# Fitting two helices to a bacterial nuclease

A histidine on one strand of the target lay within reach of both helices of the starting minibinder, with a phenylalanine against it from one and a glutamate from the other. The target was a putative pre-16S rRNA nuclease from Pseudomonadota, possibly just one domain of it.

Target sequence: MPEPAGTLLGIDFGLRTVGLAVGHHLTGSARPLEPIRYRDTDSLMEQLDDVLSQWRPALLVIGLPLGGDGDESDMSRRVRDFASRLAKRHDAIDIRFHDERLTSHAAAEHHASRRQQGRAKRRDAERLDSVAASLILESWMGEHP

Starting binder: MKTKEEILEELEDKLFKVMKKYAKLKKKLEENGDDEETKKEIEKIAEMMEFYEEKYKEELKKQ

Modelled complex:
Amino acid sequence: MPEPAGTLLGIDFGLRTVGLAVGHHLTGSARPLEPIRYRDTDSLMEQLDDVLSQWRPALLVIGLPLGGDGDESDMSRRVRDFASRLAKRHDAIDIRFHDERLTSHAAAEHHASRRQQGRAKRRDAERLDSVAASLILESWMGEHP
Amino acid sequence: MKTKEEILEELEDKLFKVMKKYAKLKKKLEENGDDEETKKEIEKIAEMMEFYEEKYKEELKKQ
């Protein structure tokens, strides 16, 4: 049996909060997970260890918040540093960046429609910081069928 | 009668649950070594995953 190569993890890195989503490549669908709130890098990495152990993704997709013309921003440089630290810690997991300017309009509207219809669970209010991660991951999967 | 969207969403829910279970069983196997019961559970979960994936593809093809 092949490994379930369809499990992906989406990451929306922030200075106080990291948004997370799990995705299935065959379906192109992602679900927000409980975000990580942290005060230091060691605490962040320990909490990420637990998430990665729980889902064992084959691929991480990290949003890259480039400037409007594609230049690096202060935040995009922090994302690259975060990814470098994560790669050293988890060297068996492939890490990809996704330019956040590529997040599809259709993916954003799909999430908004589901929330309007009440299909999103009420506990998703605690996962609002992870909705961006799910959009990043769905956009990446749409570009890489 | 369920709509196409409702059926797809239910299949997605089942897939995510099975994905999490698969990861848990793989971890258990790594920690405990060659446990034949765990290997059989992994095979069953992989078969369930394939089943839900196939049902998802079939539902996508419907109008």

Every structure and effect described here is a prediction, and no binding was measured.

That histidine was the target's H24. The binder's first helix ran past the target's R114 and R31, across the V22–H24 strand, and on to W55 and R56. Its second helix met the target's N-terminal loop and the loop carrying L26 and T27. All mutations below were made in the binder.

## The central strand and its flanking loops

The first variant, F16M/K27I/E53K, was a large predicted loss. It could not be placed reliably on the target. The binder's F16 had rested on the target's V22, G23, H24, A30 and R31, its K27 had hydrogen-bonded to S53, and its E53 to H24. Removing a flat ring and reversing a charge, both beside the histidine, may have been too much.

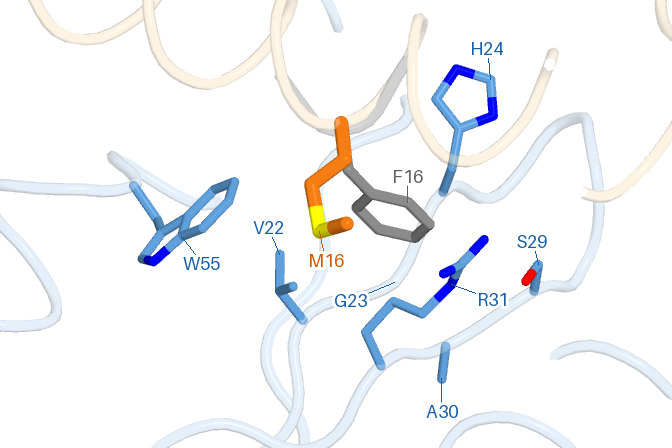
F16M laid onto the earlier pose near target V22–H24 and S29–R31, with the old side chain gray, the new one orange and target residues blue. Dashes in these pictures mark polar contacts in a single prediction; the text goes by what most predictions agree on, which may be fewer bonds.

A46L/Y56W also brought a large predicted loss. Both mutations enlarged second-helix residues: A46 had grazed the target's M1, and Y56 had leaned on its T27. With no dependable model of the complex, crowding was only a guess.

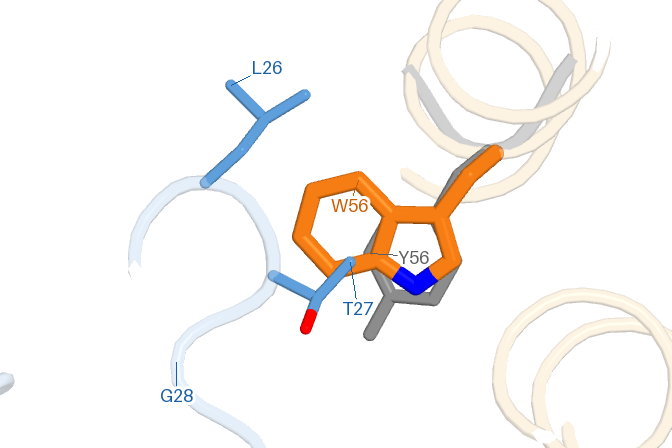
Y56W laid onto the earlier pose, beside target L26, T27 and G28.

F16Y/Y22F/E30A gave a large predicted loss, again with an uncertain placement. It added a hydroxyl to the central ring, removed one from the ring against the target's P4, and deleted the acid paired with the target's R56. Burying a hydroxyl without a partner is costly, though any of these changes could have contributed.

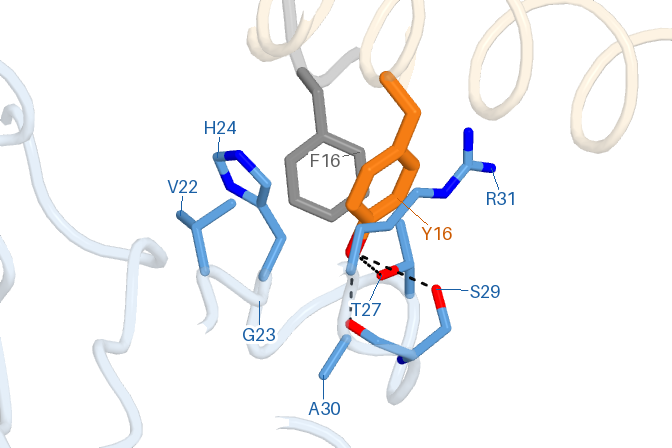
F16Y among target V22–H24, T27 and S29–R31.

A23G/Y56W produced a large predicted gain and became the best design so far. A23 had sat against the target's W55 and R56, whereas glycine only skimmed S53, Q54 and R56. The binder's new W56 covered the target's L26 as well as T27. Elsewhere, binder L15 reached H24, M19 reached W55, and E9 lay against R119. Losing a methyl may have let the first helix settle closer while the larger ring covered more loop. Since Y56W had also appeared in a losing variant, the credit belonged to the pair.

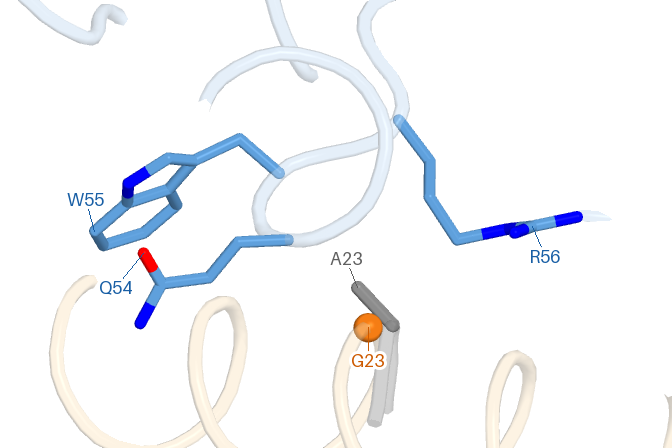
A23G opposite target Q54, W55 and R56.

## The charged rim

E30K/E50D led to a large predicted loss. No convincing arrangement of the two proteins emerged. The binder's E50 had only brushed the target's M1, but E30 had formed a salt bridge with R56, so a lysine facing that arginine was the likelier problem.

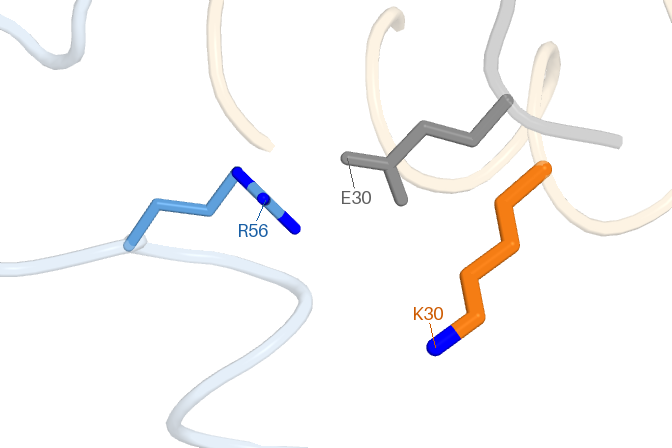
E30K beside target R56.

For E12S/K20H/E50L, the result was a predicted loss. The binder's E12 had touched the target's T27 and formed a salt bridge with R31, where serine offered only a hydrogen bond. Binder H20 stayed on W55 and hydrogen-bonded to Q54, L50 met P2, and K27 paired with the target's D50. These additions may not have repaid the missing charge at R31.

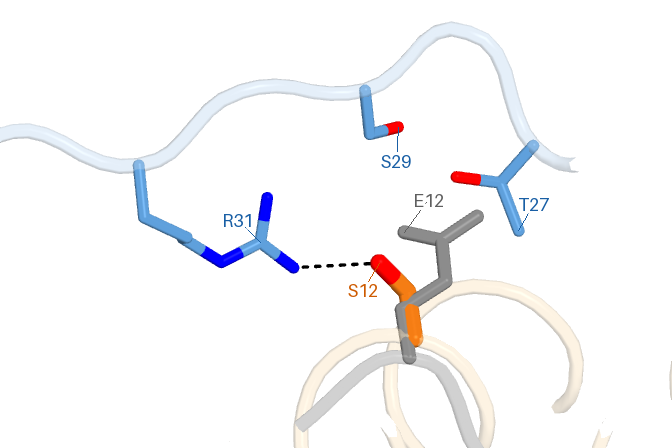
E12S near target T27, S29 and R31.

A large predicted loss followed E9F/A46K/E53D. Phenylalanine kept contact with the target's R119 but could not replace E9's salt bridges to R114 and R119. The shorter D53 still hydrogen-bonded to the target's H24 without lying against it, and K46 merely grazed the N-terminus. The binder's F16 also came away from H24 and A30, suggesting a looser center.

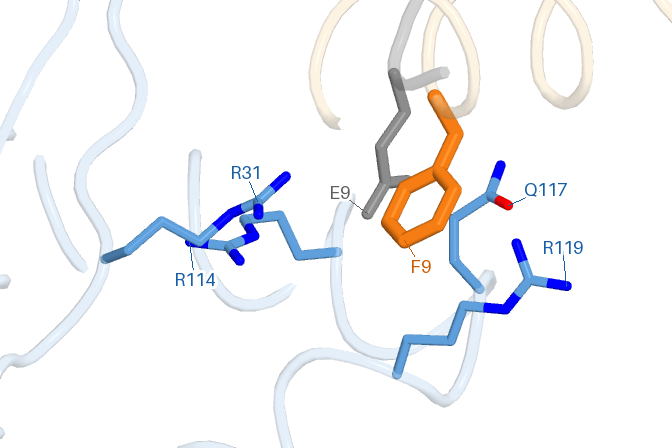
E9F with target R31, R114, Q117 and R119.

## The aromatic patch and its edges

F16Y/K27E/M49L came out as a large predicted loss, with no trustworthy position on the target. The binder's K27 had by then been marginal to the interface, while M49 had rested on the target's P4. Both variants carrying F16Y had now lost, hinting that the strand surface had no place for a hydroxyl, although neither tested it alone.

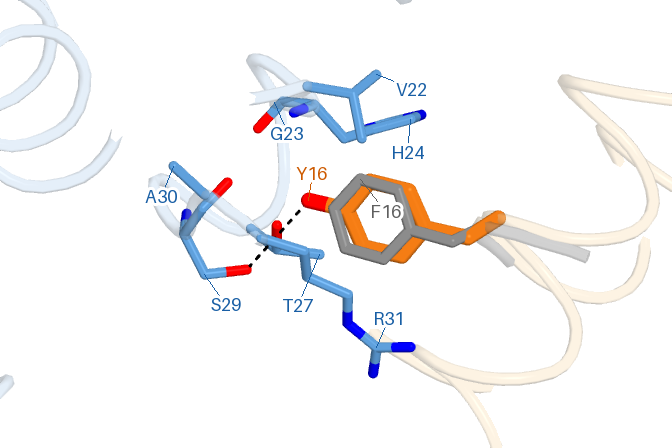
F16Y facing target V22–H24 and S29–R31.

M19L/E30W was a large predicted loss too. M19 had spanned the target's T7, H24 and W55. The branched leucine kept T7 and W55 and picked up P4, but gave up H24, as did the binder's L15. Tryptophan at position 30 surrendered the R56 salt bridge and found no lasting partner. Either the exposed histidine or the unpaired arginine could explain the result.

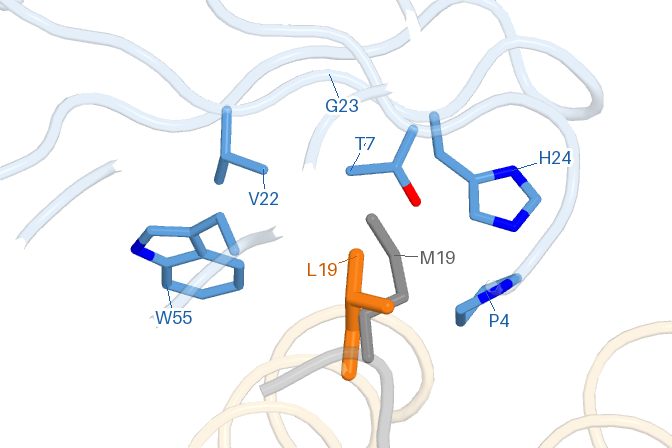
M19L among target P4, T7, H24 and W55.

## The arginine end of the site

With E6I/D13Q came a large predicted loss. The binder's E6 had been at the fringe of the target's R119, and isoleucine made no consistent contact. Neutral Q13 only brushed R31, where aspartate had formed a salt bridge. Binder E12 gained a hydrogen bond to S29, but E9 lost R114, and F16 lost H24 and S29. Removing acids beside the arginines plausibly unsettled the helix.

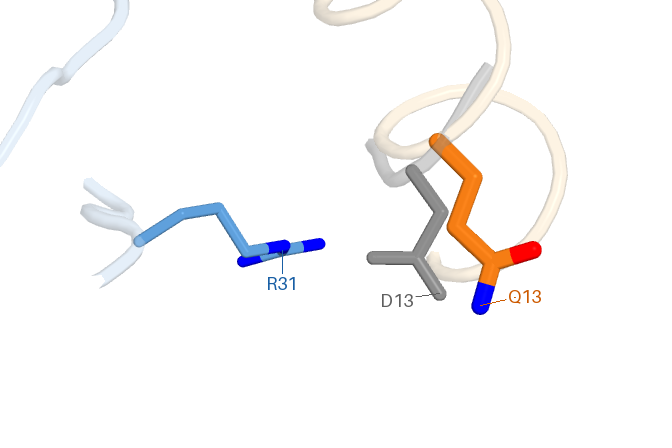
D13Q next to target R31.

E12R/E43K resulted in a predicted loss. Position 43 stayed clear of the target either way. Arginine at position 12 gave up the T27 contact and R31 salt bridge, and the binder's E9 lost its bridge to R119. A positive side chain probably suited this basic patch poorly.

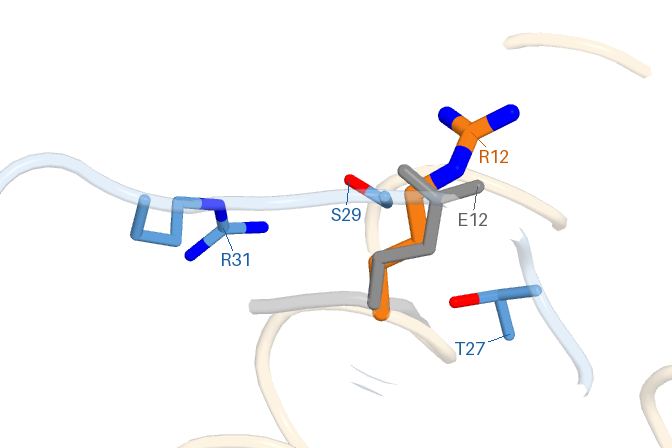
E12R near target T27, S29 and R31.

L15H/K57E registered a large predicted loss. The new residues kept their predecessors' target partners, H24 and L26 respectively, so their own contacts did not explain it. The visible changes lay nearby, where binder F16 left H24 and S29, and E9 left R114.

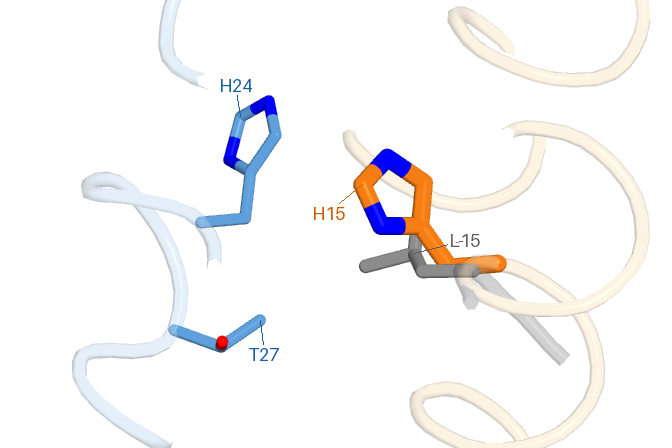
L15H beside target H24 and T27.

E9S/L15Y ended in a large predicted loss, and its placement was unresolved. Serine removed the charge that had paired with the target's R114 and R119, while tyrosine put a bulky ring where leucine had fitted against H24. Their effects could not be separated.

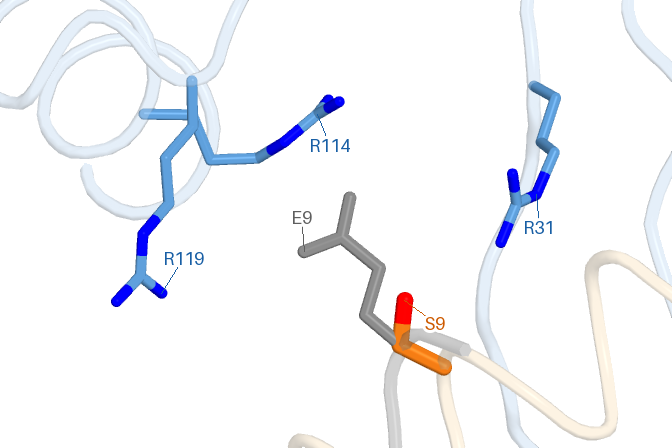
E9S with target R31, R114 and R119.

## The two ends of the interface

K27I/E41K/E58K delivered a predicted gain and was carried forward, alongside A23G/Y56W, in the best design so far. Lysine at position 27 had only skirted the target's S53 and R56, whereas isoleucine settled against S53. Positions 41 and 58 made no sustained target contact before or after, and the binder's E9 and K20 eased away from R119 and Q54. The compact hydrophobic side chain may have helped, but so might the shift in overall charge, and K27I had also been part of the first losing variant.

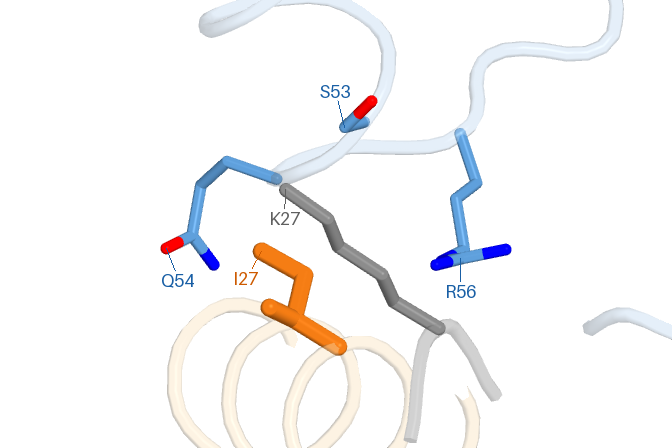
K27I near target S53, Q54 and R56.

E9K/A46L took a large predicted loss. The binder's E9 now only grazed the target's R31 and R114, but lysine there brought a like charge close to R31. Leucine at position 46 exchanged alanine's contact with M1 for a faint one with P4. The binder shifted, with E12 losing S29 and its R31 salt bridge, and L15 losing H24. Repulsion, added bulk or both may have moved it.

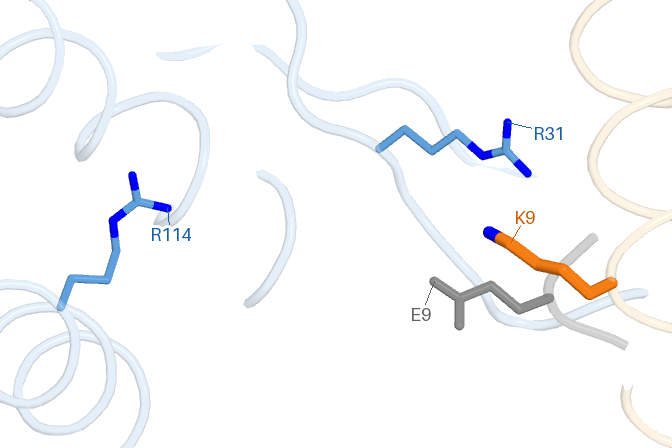
E9K beside target R31 and R114.

E12D/Y22L yielded a large predicted loss. Aspartate preserved the salt bridge to the target's R31 and hydrogen-bonded to T27 and S29. Leucine, however, lost the tyrosine's hydrogen bond to the target's E3 and its contact with P4. Binder I27 gained Q54, but L15 and F16 both left H24. The missing tyrosine or a pull from the shorter acid might have tilted the helix.

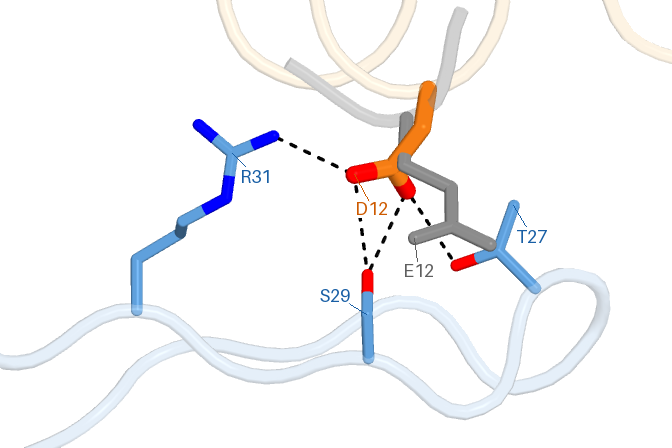
E12D with target T27, S29 and R31.

## What the target wants

The best design overall carried A23G/K27I/E41K/Y56W/E58K. It was a large predicted gain over the start, and its interface was modelled with confidence.

Final binder: MKTKEEILEELEDKLFKVMKKYGKLKIKLEENGDDEETKKKIEKIAEMMEFYEEKWKKELKKQ

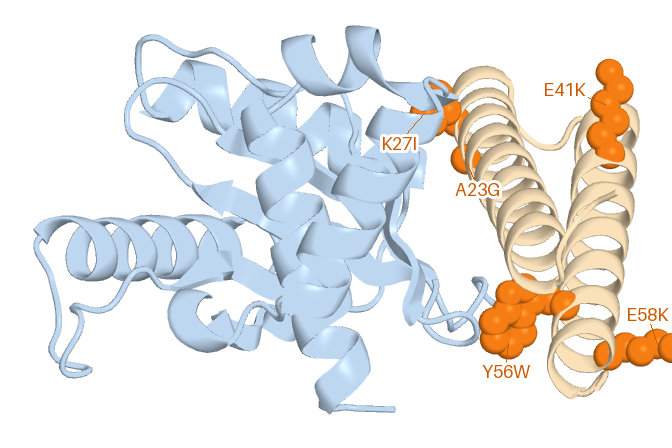
The final complex, with the target pale blue, the binder pale orange and side chains that differ from the start as orange spheres.

The predictions favored a well-covered target H24, surrounded by the binder's nonpolar L15, F16 and M19 and hydrogen-bonded by E53. Phenylalanine at 16 spread across both strands, and methionine at 19 linked the histidine to T7 and W55.

Around that center, they favored acids facing the target's arginines: binder E12 and D13 at R31, E30 at R56, and E9 near the basic end. Binder Y22 supplied a ring for the target's P4 and a hydroxyl for E3, with K26 also pairing with E3 and M49 also covering P4. Glycine at 23 together with tryptophan at 56 suited the flanking loops, and isoleucine at 27 fitted against S53.

Changes to avoid, by these predictions, were removing or reversing those acids, replacing the side chains around H24, and enlarging A46. Every variant carried several mutations, so these preferences remained inferences from combinations.